The target was a HicB family antitoxin from Lactobacillaceae, possibly a single domain of it: MKNLEYYMRLNYSYVITPIMEDDGEKYFELAIPDLPGFKIYEDSEEELFKNLEDAKRAWFSANLAENRYIPEPKKNINPSGRVTLRMTKSLHANLIQQADQEGVSLNSWINALLEKNGHWEFLQNMLDAKFDYLKKELTPSATYNYNFLNVNQNDNQEFSIAPTDKVRIPNLVRESVQNV

The starting design was a 72-residue minibinder: ENEPGFDRATGLRVIGIKPQPDGTFEASIRDKKTGEIREYLAKLDPETDALVFTDPDTGEDIQFLLPLMPKQ

Here is the predicted structure of the unmutated complex.
């Protein structure tokens, strides 16, 4: 289990931004890019660093008490834009067929799907109020698999509307899109 | 906008958070000008995912909050 001291020992990067208000007041913001909710403000950089440890302890303590996910520091990343991806044979075949149907390369099709995925989560949130009980009870086909049409083609089987667990979403693919 | 754990106008800084059995928090808050540390009541506002702090003497909410990470 990861506790408060685990996170306090991690080496997060900090970004310090000077701020000048319209009334001439000057102060400084310290943010941690990997922790979007963590920001502190002081009248000087020296005060930022003086109080940083206490501010981190308070913030981590609150998040741990509420069982929130706390991101760990990202490595320094100098991405080449190239990655080797291994996938199931069935997923690979489906992607090839879909790319052929769309008249694009497999690489282009995969990139299009990865970019689309962020918009699907937004659409899911907007539709939740209208499909509440279905979303909660059926575990709808995820945006990654497009298997919803296959569910609708089940020939009057006495299934729930959306069969669960027929297609698995590779977690690595989804996380890679959010980080690229 | 509200600043995490610091109200620059008041000079208050959250330096400690202790969960309580009733689901609230005890917040240790330092007054930057005097160095005094006082204990405040903190509650999670589930609509904003932020802790809101209540002054124990006045019963009024302090003009800053502490945002938490989004729920998984």
């Amino acid at each position: 289990m990861k506790n408060l001291e685990y996170y306090m020992r991690l080496n997060y990067s900090y970004v310090i931004t000077p701020i000048m208000e319209d009334d001439g007041e000057k102060y400084f913001e310290l943010a941690i890019p990997d922790l979007p909710g963590f920001k502190i403000y002081e009248d000087s950089e020296e005060e930022l660093f003086k109080n940083l440890e206490d501010a981190k302890r308070a913030w981590f303590s609150a998040n741990l008490a509420e069982n929130r996910y706390i991101p760990e520091p990202k490595k320094n990343i100098n991405p080449s834009g190239r990655v080797t991806l291994r996938m199931t044979k069935s997923l690979h075949a489906n992607l090839i067929q879909q790319a052929d149907q769309e008249g694009v390369s497999l690489n282009s099709w995969i990139n299009a799907l990865l970019e689309k995925n962020g918009h699907w989560e937004f659409l899911q949130n907007m539709l939740d109020a209208k499909f509440d009980y279905l979303k909660k009870e059926l575990t709808p086909s995820a945006t990654y698999n497009y298997n919803f049409l296959n569910v609708n083609q089940n020939d009057n089987q006495e299934f729930s509307i959306a069969p669960t667990d027929k297609v698995r979403i590779p977690n690595l693919v989804r996380e890679s899109v959010q980080n690229v | 906008e509200n600043e995490p754990g610091f109200d620059r106008a008041t000079g208050l800084r959250v330096i400690g958070i202790k969960p309580q059995p009733d689901g609230t928090f005890e917040a240790s808050i330092r007054d930057k000008k005097t160095g005094e540390i006082r204990e405040y009541l903190a509650k999670l506002d589930p609509e904003t995912d932020a802790l809101v702090f209540t002054d124990p003497d006045t019963g009024e909410d302090i003009q800053f909050l502490l945002p938490l990470m989004p729920k998984q």

The site centred on a target helix bearing Ala58, Trp59, Ala62, Asn63, Ala65 and Glu66, flanked by acidic strands and a loop containing Arg68 and Pro71. The binder covered it with strand residues and its C-terminal loop. All structures and binding effects described here were computed, not measured. Each design was built on the best so far, called the reference.

## Design 1: D49N

D49N increased predicted affinity and was carried forward. The binder's Asp49 had formed a salt bridge with target Arg68, and asparagine kept a hydrogen bond to the same residue. Shedding a negative charge may have suited this acid-rich site.

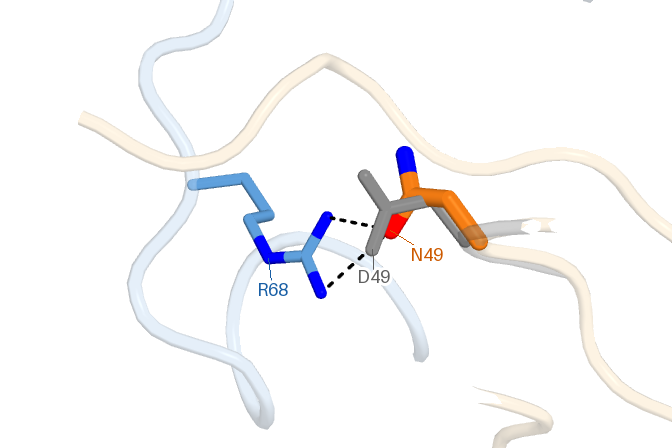
D49N beside target Arg68, with the old side chain gray, the new one orange and the target blue. Here and below, any dashes link polar atoms that lie close in one sampled model; the text follows the consensus of the predictions, so the two can differ.

## Design 2: L65H+L66M

With L65H+L66M the modelled interaction got stronger, and both replacements were kept. Binder position 65 made no lasting contact as either residue. Leu66 had rested on the target's Trp59, whereas Met66 also reached Ala58 as the binder shifted. Methionine's flexible chain plausibly fitted this nonpolar patch better, although its contribution was not isolated.

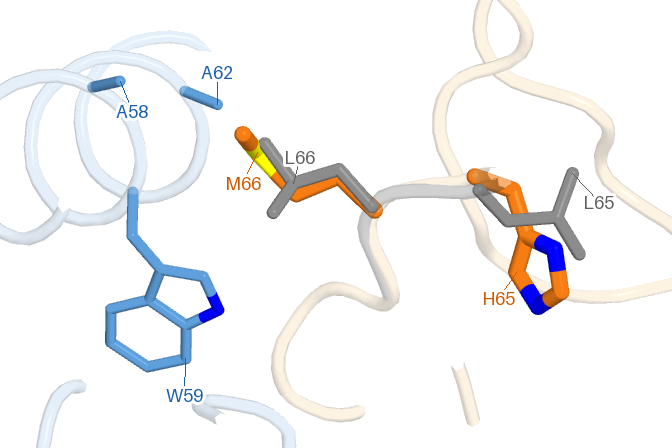
L65H+L66M with target Ala58, Trp59 and Ala62.

## Design 3: L68N

The L68N design was predicted to bind far more weakly. The binder's Leu68 had lain against target Ala62, Asn63, Glu66 and Arg68; with asparagine, no reliable complex emerged. A polar amide was probably a poor substitute for leucine's hydrocarbon surface.

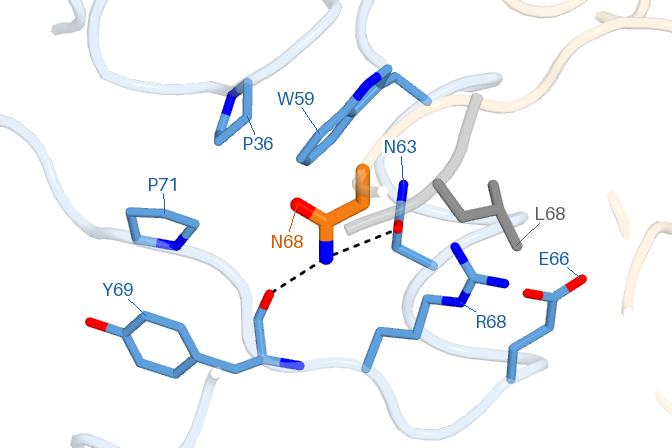
L68N among target Trp59, Asn63, Glu66 and Arg68.

## Design 4: G59N+M66I

G59N+M66I sharply decreased predicted affinity. Binder position 59 stayed clear of the target, while Ile66 lost the target's Ala58 and only grazed Trp59. The binder moved, and new contacts with target Tyr41 and Ala62 did not compensate. Branching next to the backbone may have limited isoleucine's reach, though losing a loop glycine could also have mattered.

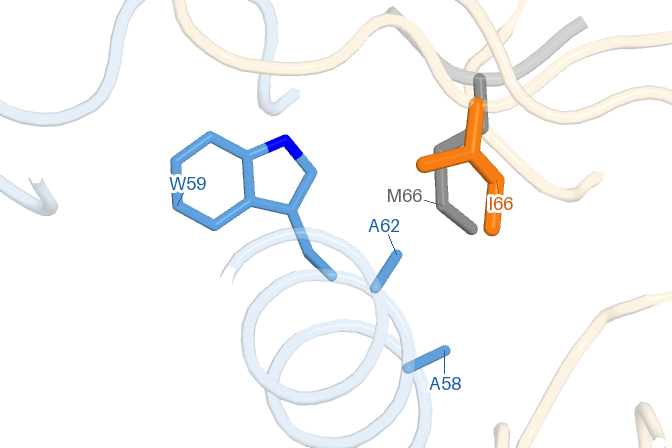
M66I near target Ala58, Trp59 and Ala62.

## Design 5: R13M+L44W

R13M+L44W made the modelled interaction much weaker. The binder's Arg13 had paired with target Glu42; uncharged methionine settled against Asn51 and Ala55 instead. Trp44 leaned on target Glu66 and Arg68, which leucine had only brushed. The binder shifted, and its Pro67 lost a backbone hydrogen bond to the target's Trp59. The added packing apparently could not repay the lost polar links.

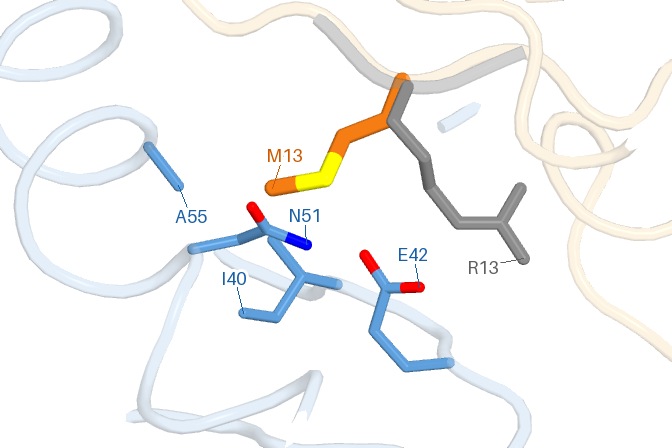
R13M with target Glu42, Asn51 and Ala55, the old binder laid onto the new pose.

## Design 6: I17D+P19I

Predicted affinity fell steeply with I17D+P19I. The binder's Ile17 had covered target Ala58 and Ala62, and Pro19 had met Ala65, but the variant could not be placed with confidence. Alanines offer a carboxylate no partner, so Asp17 was a likely cause, though removing the proline may have contributed.

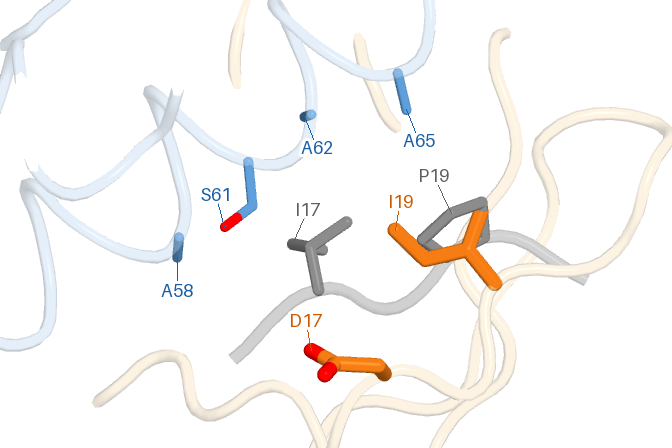
I17D+P19I laid onto the earlier pose, facing target Ala58, Ala62 and Ala65.

## Design 7: L44M+M69Y

The L44M+M69Y design was predicted to bind much more weakly. Met44 touched target Glu66. The new tyrosine kept methionine's contacts, reached target Leu35 and Ile70, and hydrogen-bonded to Trp59 and the Pro36 backbone. However, the binder shifted, losing packing on target Asp54 and Ala62 and a salt bridge to Asp43, while gaining one to Glu25. Accommodating the ring may have pulled the binder's first strand out of place.

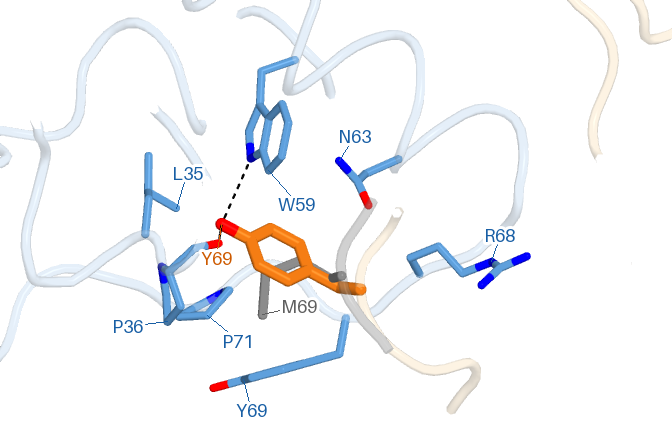
M69Y among target Leu35, Pro36, Trp59, Asn63 and Pro71.

## Design 8: I17R

I17R alone greatly weakened the modelled interaction. Isoleucine's contacts with target Ala58 and Ala62 gave way to no dependable binding arrangement. This small nonpolar patch seemed unable to accept a long, charged side chain.

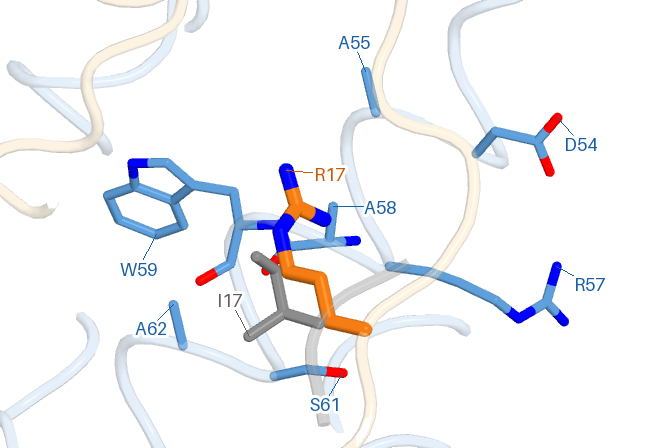
I17R laid onto the earlier pose, near target Asp54, Ala58 and Ala62.

## Design 9: L68V

L68V brought a large decrease in predicted affinity. Valine retained target Asn63 but lost Ala62, Glu66 and Arg68, and the binder moved, picking up Tyr41 and Asn51 elsewhere on the target. Taken with L68N, this suggested that the position needed leucine's reach as well as its nonpolar character.

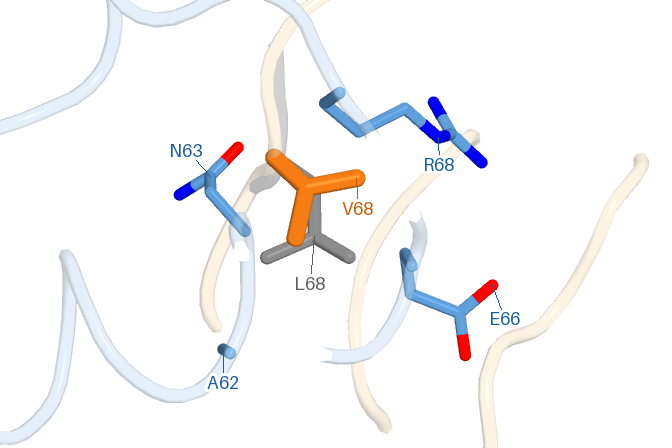
L68V with target Ala62, Asn63, Glu66 and Arg68.

## Design 10: I17V+M69L

The I17V+M69L design was predicted to bind more tightly and became the reference. Val17 still covered target Ala58 and Ala62. Leu69 preserved methionine's packing and its backbone hydrogen bonds to target Asn63 and Arg68, and added packing against Arg68 and Ile70. The binder's Arg30 also gained a hydrogen bond to target Asn51. Leucine may have filled the pocket without tyrosine's bulk, but neither replacement was tested alone.

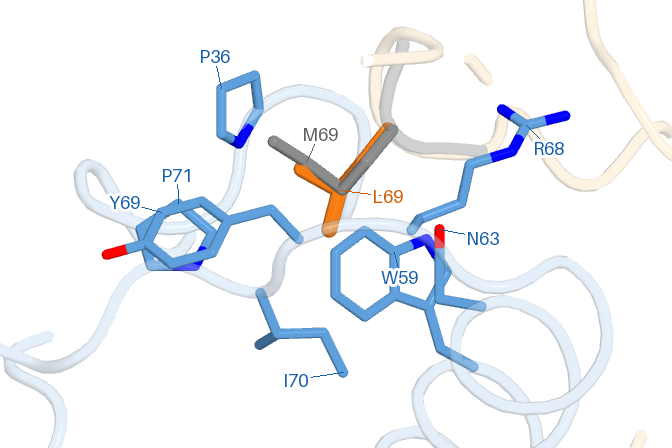
M69L among target Pro36, Trp59, Asn63, Arg68, Ile70 and Pro71.

## Design 11: N2E+V14F

With N2E+V14F the modelled interaction got weaker. Binder position 2 made no persistent contact, and Phe14 met target Ala58 as valine had. The binder shifted, losing contacts with target Asn51, Asp54 and Glu66, perhaps because the larger ring propped it away from the helix.

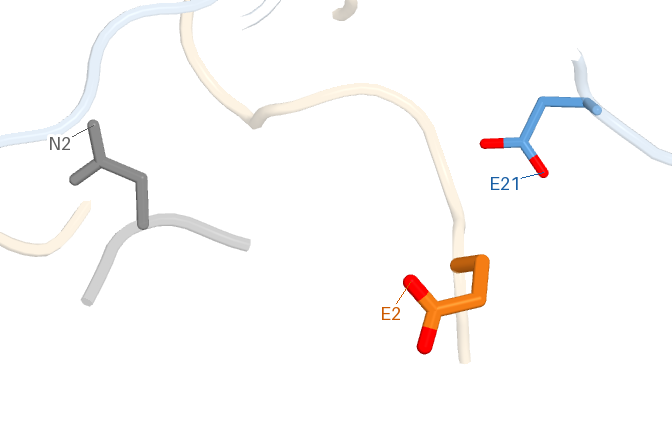
N2E with target Glu21, the old binder laid onto the new pose.

## Design 12: G5Y+F25Y

G5Y+F25Y left predicted affinity essentially unchanged and was not kept. Gly5 had skimmed target Tyr41, whereas Tyr5 lay against Lys39, Ile40 and Trp59. Tyr25 retained phenylalanine's packing on target Ala65 and Glu66 and added a hydrogen bond to the latter. The binder's Arg8 gained packing on target Glu25, while its Leu44 lost Glu66. The extra contacts brought no evident net benefit.

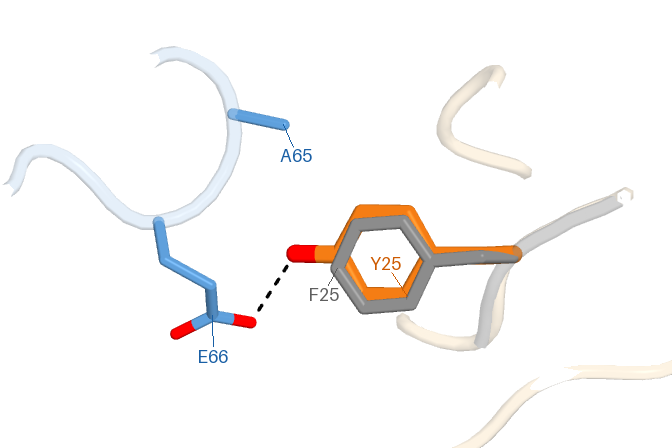
F25Y beside target Ala65 and Glu66.

## Design 13: I62L

The I62L design was predicted to bind about as well as the reference, which stayed in place. Neither side chain engaged the target, consistent with a neutral exchange, although contacts appeared elsewhere with the target's Glu25, Glu42 and Asp43.

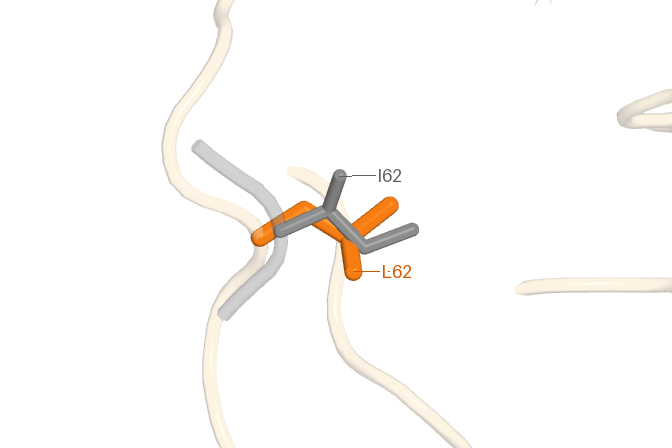
I62L, with no target residue close enough to be drawn.

## Design 14: V14T+L44Y

V14T+L44Y lowered predicted affinity substantially. Thr14 still touched target Ala58, and Tyr44 kept Glu66 while adding a hydrogen bond to Arg68. Elsewhere the binder gained a contact with target Ala62 but lost those with Tyr41, Glu47 and Asn51. A hydroxyl facing alanine or a bulkier residue 44 could each have been responsible.

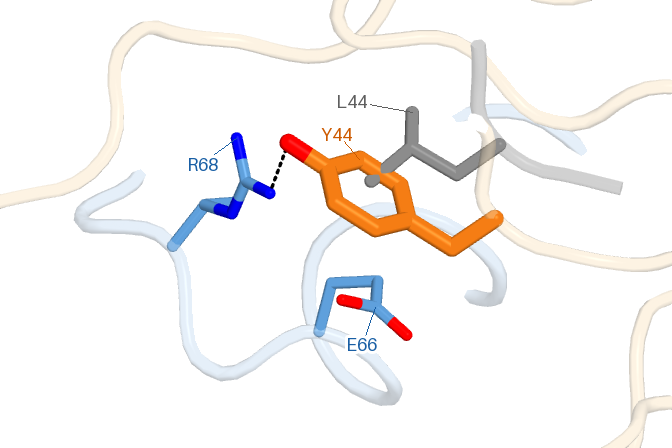
L44Y beside target Glu66 and Arg68.

## Design 15: V17I+Q72L

Predicted affinity decreased with V17I+Q72L. Ile17 met the same two target alanines as valine, and Leu72 lay against the target's Tyr69 as glutamine had. The binder's Lys32 even gained a salt bridge to target Asp43, so the contacts did not explain the decline.

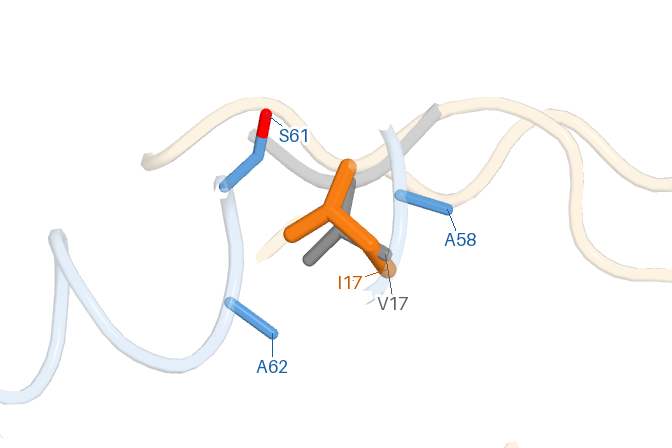
V17I facing target Ala58, Ser61 and Ala62.

## The resulting binder

Design 10 was the best overall. It carried I17V+D49N+L65H+L66M+M69L and was predicted to bind far more tightly than the starting design, through a confidently modelled interface.

Its sequence was: ENEPGFDRATGLRVIGVKPQPDGTFEASIRDKKTGEIREYLAKLDPETNALVFTDPDTGEDIQFHMPLLPKQ

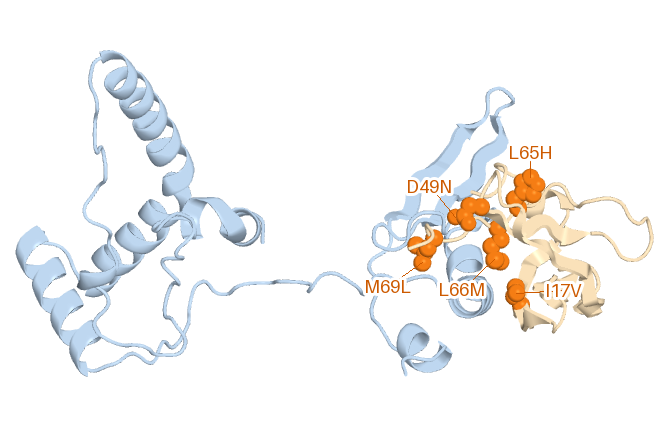
The final complex, with the target pale blue, the binder pale orange and side chains that differ from the start as orange spheres.

The predictions favored aliphatic side chains of closely matched size along the target helix. Leucine at binder position 68 had the clearest support, flanked by Met66 on the target's Ala58 and Trp59 and Leu69 in the pocket bounded by Pro36, Trp59 and Pro71. Binder Val14 and Val17 suited the target's Ala58 and Ala62, with Pro19 and an aromatic residue 25 over Ala65.

Around this core, the favored design kept backbone hydrogen bonds from binder positions 67 and 69, offered neutral Asn49 to target Arg68, and met the target's acidic residues with Arg8, Arg13, Arg30 and Lys32. The predictions argued against charge at binder position 17 and a shorter or polar residue at 68. More tentatively, because they came in pairs, they disfavored isoleucine at 66, loss of Arg13, and aromatic rings at 14, 44 or 69, where local contacts were kept or gained while others were lost.